# Side-chain replacements in a nanobody designed against a plasmid stabilization protein

The target is a plasmid stabilization protein from Actinomycetes.

Target sequence: MTYKVEIARRAAKVVTSLDKPVRRRVLAAIEALADDPRPPGCKKLAGADNAWRVRAAKDYRIVYEIHDQVLLVTVIDVGHRREIYR

Starting nanobody, numbered sequentially rather than by an antibody scheme: QVQLVESGGGSVQAGGSLRLSCAASGNTDSLIYMGWFRQGPGKEREGVASIFLLDGRPYYTDSVKGRFTISQDNAKNTIYLQMNSLKPEDTAMYFCAGTRTFHRGGLSPGGYEYWGRGTQVTVSS

Backbone model:
């Protein structure tokens, strides 16, 4: 079962600002969510109603929502692990 | 809402070149792919070239590889199709398309949400 994957404007801006090797790894992780929105190592974030995160590249996190009824993943934030929880 | 406007079509003799442009306006920051599609008389719309806007990765149908080049100018929200070594079989209405979703195989018309009105390319022998 394949999900559509969309990206919020804020997250897209971060992705385009990344160095090319990091950007490629982050994009690959985002694309993989279409096939499995709950991959090994994903975590549901406490304190948020529908927020999940996965790691991508050594120090980056992808924060996303899963909407199973409409088969949609929305990437809402991308960032370095020291910056993403502001 | 995204609007797409093509330009650069026209008539050229075989072996010639044309450059198509597609300018996007409106809520363009959410676009993930843009591409070029074409439809000849009595034929179905087919993918020609597309570009993954977040990475710049291009995709081409086999019949245009080595002859056509897709590129982007993010500052102008514009993509281009440089068409070299044109053949009569390239004659078609060319459409710009865009989508907000990550799609594998970005040359399928069914994966695109926004469409331009098209620009005619005619290649005479």

All structures and binding outcomes described here are computed predictions, not measurements.

## Ser30→Thr and Gly111→Glu

The first variant combines Ser30→Thr in the binder's CDR1 loop with Gly111→Glu in CDR3. The starting design cannot be placed reliably on the target, so neither original residue has assignable contacts. Were the binder to take on both replacements, the predicted result would be improved binding.

A defined complex emerges, although neither new residue touches the target consistently, so direct contacts do not explain the gain. This variant becomes the baseline, the design on which further replacements are made.

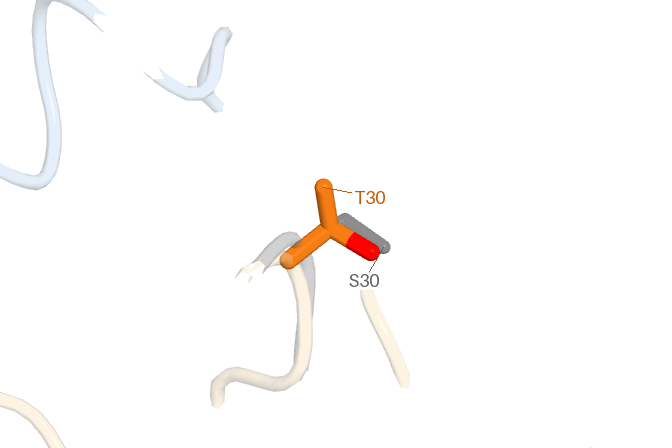
Ser30→Thr, with the old side chain gray and the new one orange; target residues, blue in other close-ups, are too distant to be drawn. The close-ups each come from a single predicted structure, whose polar contacts are dashed; the text follows the consensus of the predictions, so the two can differ.

## Ile32→Glu and Arg100→Ala

Binder Ile32 rests against target Ile7, while Arg100 in CDR3 grazes the target strand at Val5, Glu6 and Ile7. Replacing them with glutamate and alanine, respectively, leaves a far weaker predicted binder.

No reliable binding arrangement remains. A carboxylate beside nonpolar target Ile7 is plausibly costly, but its effect cannot be separated from the removal of the arginine. The baseline stands.

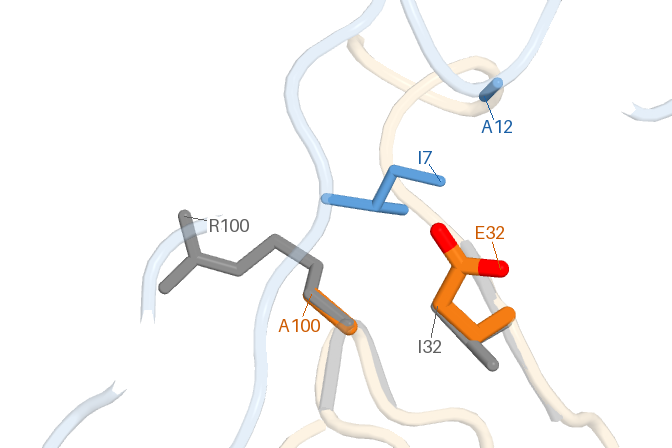
Ile32→Glu and Arg100→Ala near target Ile7 and Ala12, with the variant laid onto the earlier design's pose.

## Leu54→Lys

Leu54 in the binder's CDR2 lies against Leu27 on a target helix. According to the prediction, Leu54→Lys makes the binder much worse at holding the target.

The complex is no longer well defined. This hydrophobic surface probably offers little compensation for stripping water from a charged amine. The replacement is dropped.

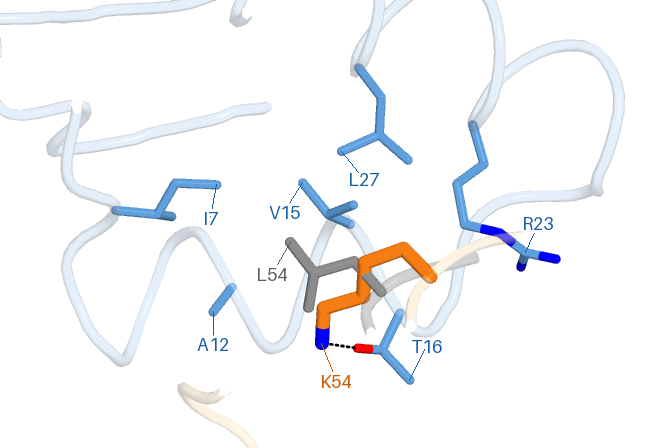
Leu54→Lys among target Ile7, Ala12, Val15, Thr16, Arg23 and Leu27.

## Asp29→Leu

Binder Asp29 in CDR1 sits against target Arg9 and forms a salt bridge with it. For the Asp29→Leu variant, the prediction is that it binds the target better.

Leu29 has no persistent target partner in this model, so the contacts leave the improvement unexplained. The salt bridge may have contributed little, as is common for ion pairs exposed to water. Leu29 joins the baseline.

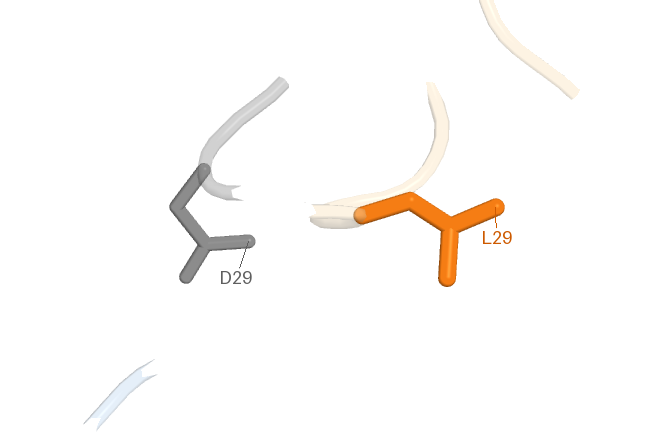
Asp29→Leu, with the old binder laid onto the new pose and no target residue near enough to draw.

## Leu54→Tyr and Phe102→Trp

Binder Leu54 contacts target Leu27. Phe102 in CDR3 forms a main-chain hydrogen bond with target Val5 and nestles against target Val5, Ile7, Ile30 and Glu31. With Leu54→Tyr and Phe102→Trp in place, the binder is predicted to outbind the baseline.

Tyr54 keeps target Leu27 and also reaches Val15 and Thr16, while Trp102 preserves the phenylalanine's interactions. Target Arg9 gains a hydrogen bond from binder Asn27 and a contact with binder Thr30, whereas binder Asp55 leaves target Leu27. The larger aromatic side chains may cover the nonpolar surface more fully, though neither can be credited alone. Both are carried forward.

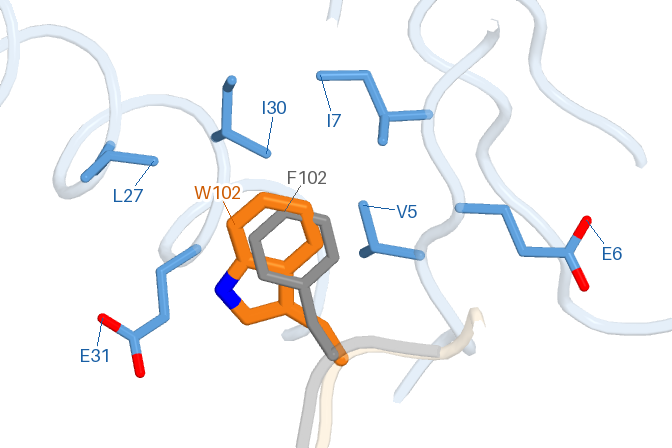
Phe102→Trp beside target Val5, Glu6, Ile7, Leu27, Ile30 and Glu31.

## Ile32→Leu

In this baseline, binder Ile32 only brushes target Ile7. Were the binder to adopt Ile32→Leu, the expected result would be weaker binding.

Leu32 meets target Ile7 more fully, and binder Tyr54 also reaches it, but binder Trp102 loses it. Binder Leu29 gains target Ala12, and binder Arg57 forms a salt bridge with target Glu31. The altered branching may disturb the fit around target Ile7 in a way that the added contacts do not repay. Ile32 is retained.

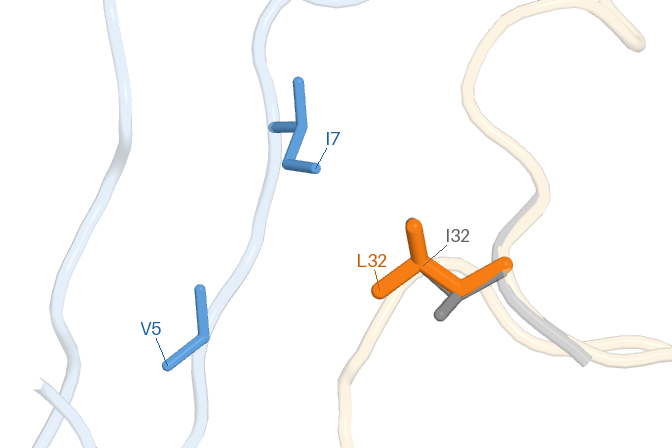
Ile32→Leu next to target Val5 and Ile7.

## Arg100→Tyr and Thr101→Glu

These CDR3 neighbours face the target strand, with Arg100 skimming Val5 through Ile7 and Thr101 leaning on Lys4. Together, Arg100→Tyr and Thr101→Glu leave the nanobody a much weaker binder in the prediction.

Its position on the target becomes uncertain. Although glutamate could in principle pair with target Lys4, the replacements make the loop more negative near target Glu6, which may be unfavorable. Neither is kept.

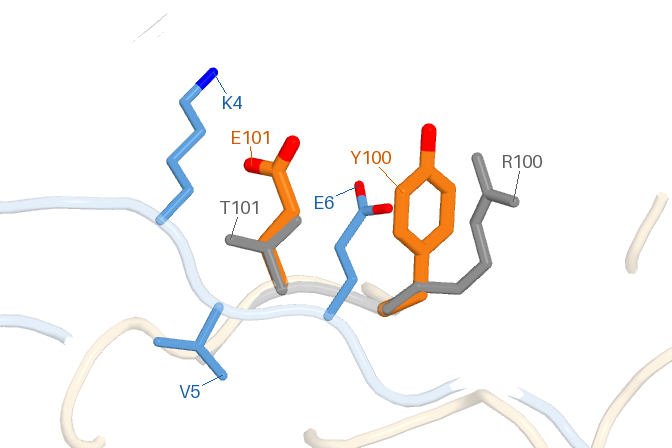
Arg100→Tyr and Thr101→Glu alongside target Lys4, Val5 and Glu6.

## Tyr54→Phe and Thr101→Asp

Binder Tyr54 covers target Val15, Thr16 and Leu27, and binder Thr101 touches target Lys4. According to the prediction, Tyr54→Phe with Thr101→Asp makes the binder far worse at holding the target.

The variant has no dependable docking geometry. Loss of the tyrosine hydroxyl, a new negative charge near target Glu6, or both could be responsible. The baseline is unchanged.

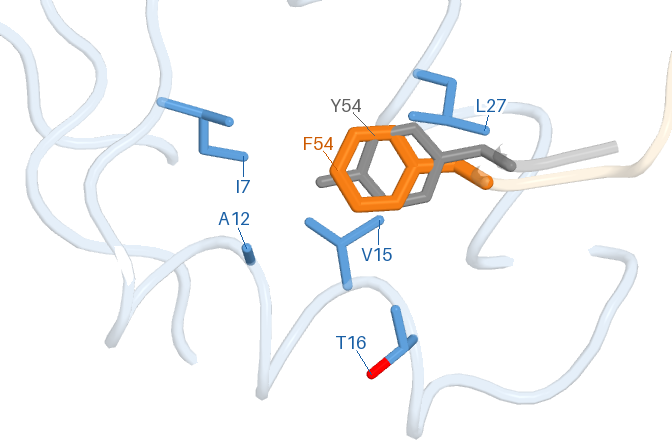
Tyr54→Phe among target Ile7, Ala12, Val15, Thr16 and Leu27.

## His103→Phe

His103 follows Trp102 in the binder's CDR3 and makes no lasting contact with the target. The computed outcome for His103→Phe is better binding.

Phe103 has no regular target partner either, but other contacts shift. Binder Ile32 and Tyr54 close onto target Ile7, binder Arg57 pairs with target Glu31, and binder Trp102 gives up target Ile7 and Ile30. The benefit is probably indirect, perhaps arising through the shape of the loop. Phe103 enters the baseline.

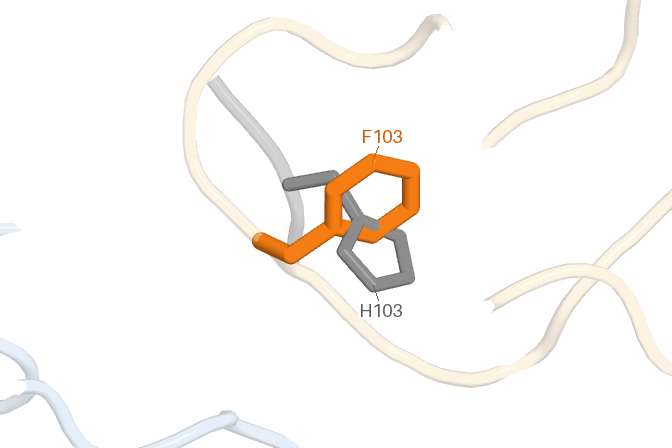
His103→Phe, with no target residue close enough to be shown.

## Ile32→Leu and Arg100→Gln

Binder Ile32 now sits against target Ile7, and binder Arg100 lightly touches target Val5, Glu6 and Ile7. With Ile32→Leu and Arg100→Gln in place, the modelled binder falls far short of the baseline.

Leu32 maintains contact with target Ile7, Gln100 grazes only target Val5 and Glu6, and binder Glu111 no longer rests on target Lys4. Leucine was already unfavorable in an earlier baseline, but this pair does not reveal each replacement's share. Both are discarded.

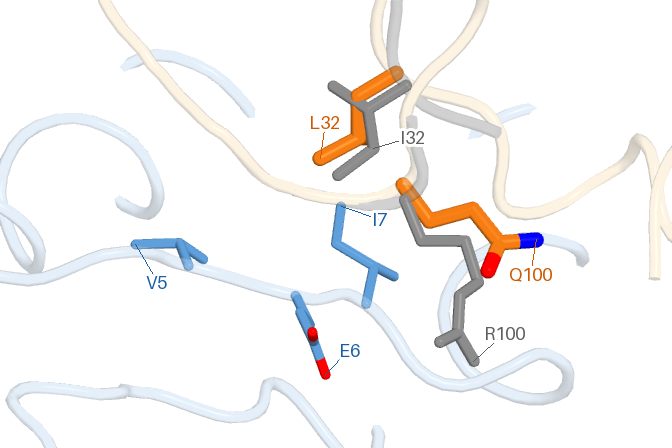
Ile32→Leu and Arg100→Gln near target Val5, Glu6 and Ile7.

## Arg100→Gln

This variant changes only binder Arg100, with its marginal contacts to target Val5, Glu6 and Ile7. Were the binder to carry Arg100→Gln alone, the predicted result would be a large loss of binding.

Gln100 brushes the same residues. However, binder Tyr54 loses target Ile7, binder Glu111 loses its packing against target Lys4, and binder Trp102 exchanges target Ala34 for Ile30. Arginine thus seems to matter more than its light contacts suggest, possibly by complementing target Glu6 or supporting the CDR3 conformation. It stays in the baseline.

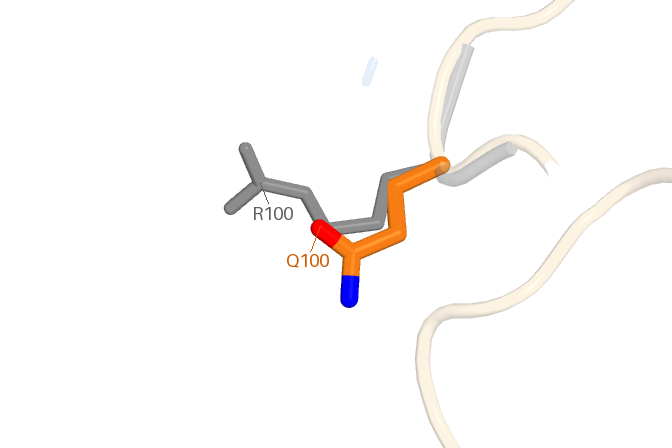
Arg100→Gln, with no target residue within drawing distance.

## Phe52→Asp and Tyr54→Leu

Both CDR2 residues contact target Leu27, and Tyr54 also spans target Ile7, Ala12, Val15 and Thr16. Phe52→Asp with Tyr54→Leu leaves a binder predicted to be far weaker.

No trustworthy complex is obtained. Earlier baselines docked with Leu54, which casts suspicion on aspartate beside hydrophobic target Leu27, although losing either ring may contribute. Neither replacement is adopted.

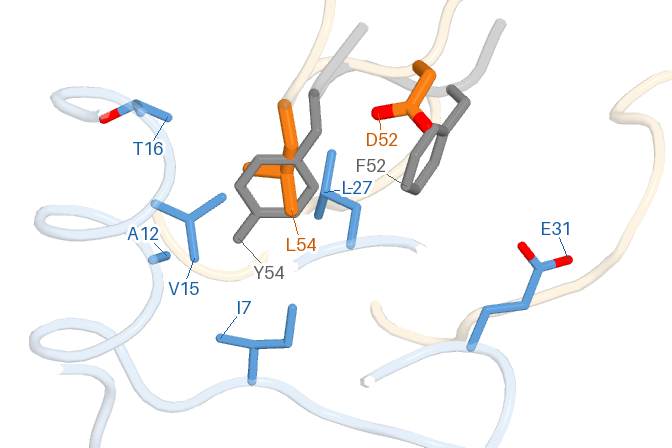
Phe52→Asp and Tyr54→Leu with target Ile7, Ala12, Val15, Thr16, Leu27 and Glu31.

## Thr30→Val and Arg104→His

Binder Thr30 lies against target Arg9, while Arg104 in CDR3 forms a salt bridge with target Asp35. According to the prediction, Thr30→Val and Arg104→His make the binder much less able to hold the target.

Val30 still meets target Arg9, but His104, shorter and mostly uncharged, loses the bridge. Binder Ile32 and Tyr54 release target Ile7, binder Trp102 trades target Ala34 for Ile7, and binder Arg100 gains packing and a salt bridge with target Glu6. The missing link to target Asp35 is a plausible cause, though it is not isolated. The baseline stands.

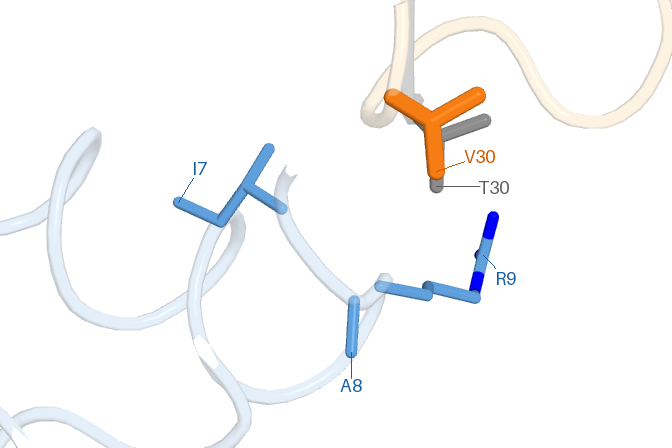
Thr30→Val beside target Ile7, Ala8 and Arg9.

## Gly105→Arg and Glu113→Gln

In the binder's CDR3, Gly105 has no consistent target contact, and Glu113 lies near the likewise negative target Glu6. The variant carrying Gly105→Arg and Glu113→Gln is predicted to bind the target better.

Neither new residue engages the target steadily, but the close approach of like charges disappears. Binder Trp102 gains target Ile7, Leu27 and Ile30 while leaving Ala34. Relief of repulsion is a reasonable explanation, although Arg105 may also contribute. Both replacements are carried forward.

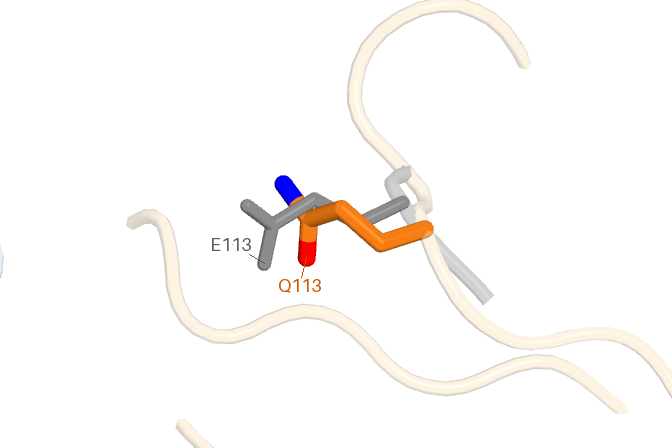
Glu113→Gln, with no target residue near enough to appear.

## Ile32→Leu and Glu111→Pro

Binder Ile32 contacts target Ile7, and binder Glu111 lies along target Lys4, forming a salt bridge. With Ile32→Leu and Glu111→Pro in place, the binder is expected to underperform the baseline.

Leu32 keeps target Ile7, but Pro111 loses target Lys4, and binder Trp102 withdraws from target Ile7, Leu27 and Ile30. Binder Asp55 approaches the similarly charged target Glu31. These changes apparently outweigh a new backbone hydrogen bond between binder Tyr54 and target Arg23 and a hydrogen bond from binder Thr101 to target Glu6. Either replacement may be responsible, and neither is kept.

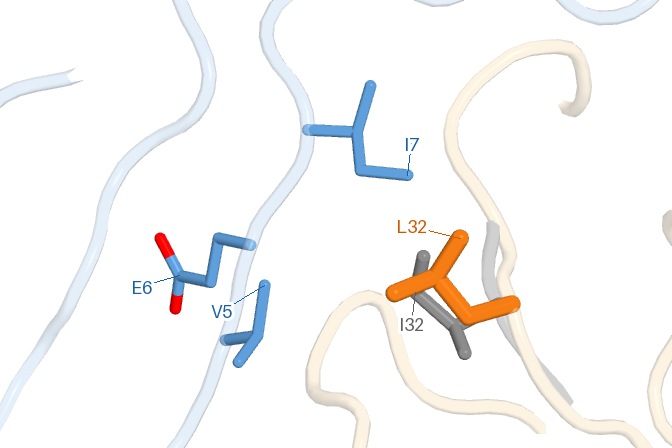
Ile32→Leu near target Val5, Glu6 and Ile7.

## Ile32→Asn

Binder Ile32 makes a nonpolar contact with target Ile7. Were the binder to take on Ile32→Asn, the computed result would be a large drop in binding.

The nanobody can no longer be positioned with confidence. A polar amide probably suits target Ile7 poorly, and the weaker prediction for leucine suggests that shape matters as well. Ile32 remains.

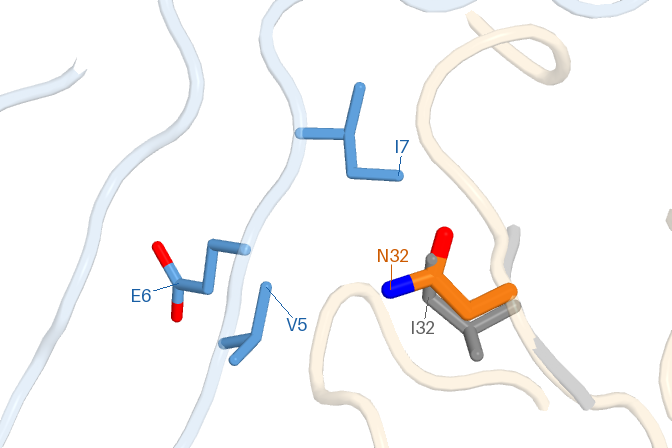
Ile32→Asn beside target Val5, Glu6 and Ile7.

## Final design and target preferences

The best design carries Asp29→Leu, Ser30→Thr, Leu54→Tyr, Phe102→Trp, His103→Phe, Gly105→Arg, Gly111→Glu and Glu113→Gln. It has a confidently modelled interface and is predicted to bind far better than the starting nanobody.

Final sequence: QVQLVESGGGSVQAGGSLRLSCAASGNTLTLIYMGWFRQGPGKEREGVASIFLYDGRPYYTDSVKGRFTISQDNAKNTIYLQMNSLKPEDTAMYFCAGTRTWFRRGLSPGEYQYWGRGTQVTVSS

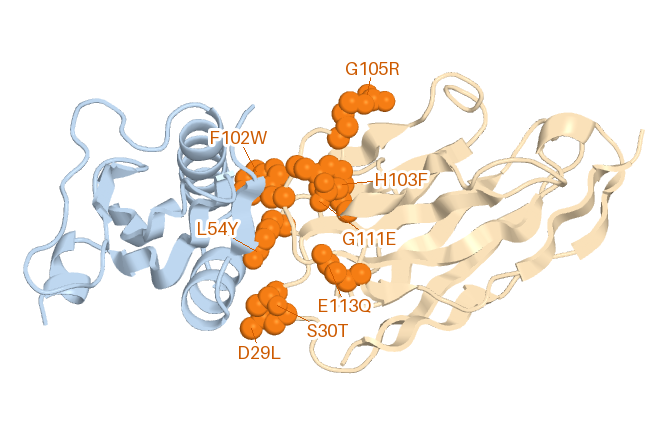
The whole final complex, with the target pale blue, the binder pale orange and side chains that differ from the start as orange spheres.

The predictions favor a hydrophobic, largely aromatic centre. Binder Trp102 forms a main-chain hydrogen bond with target Val5 and covers target Val5, Ile7, Leu27, Ile30 and Glu31. Binder Tyr54 spans target Ile7, Val15, Thr16 and Leu27. Binder Phe52 adds a ring against target Leu27, and β-branched Ile32 meets target Ile7.

Around this centre, the favored design pairs binder Arg57 with target Glu31, and binder Glu111 and neutral Thr101 with target Lys4. Binder Asn27 and Thr30 engage target Arg9, while binder Leu29 now lies against target Arg9, Ala12 and Lys13. Arginine at binder position 100 and phenylalanine at 103 are preferred despite little direct contact. Framework Lys76 remains near the like charge of target Arg23, with untested effect.

The predictions argue against leucine or polar residues at binder position 32, lysine at 54, and giving up Arg100. Less firmly, because the evidence comes from paired replacements, they disfavor acidic residues at binder positions 52, 101 and 113 and the removal of Arg104 or Glu111.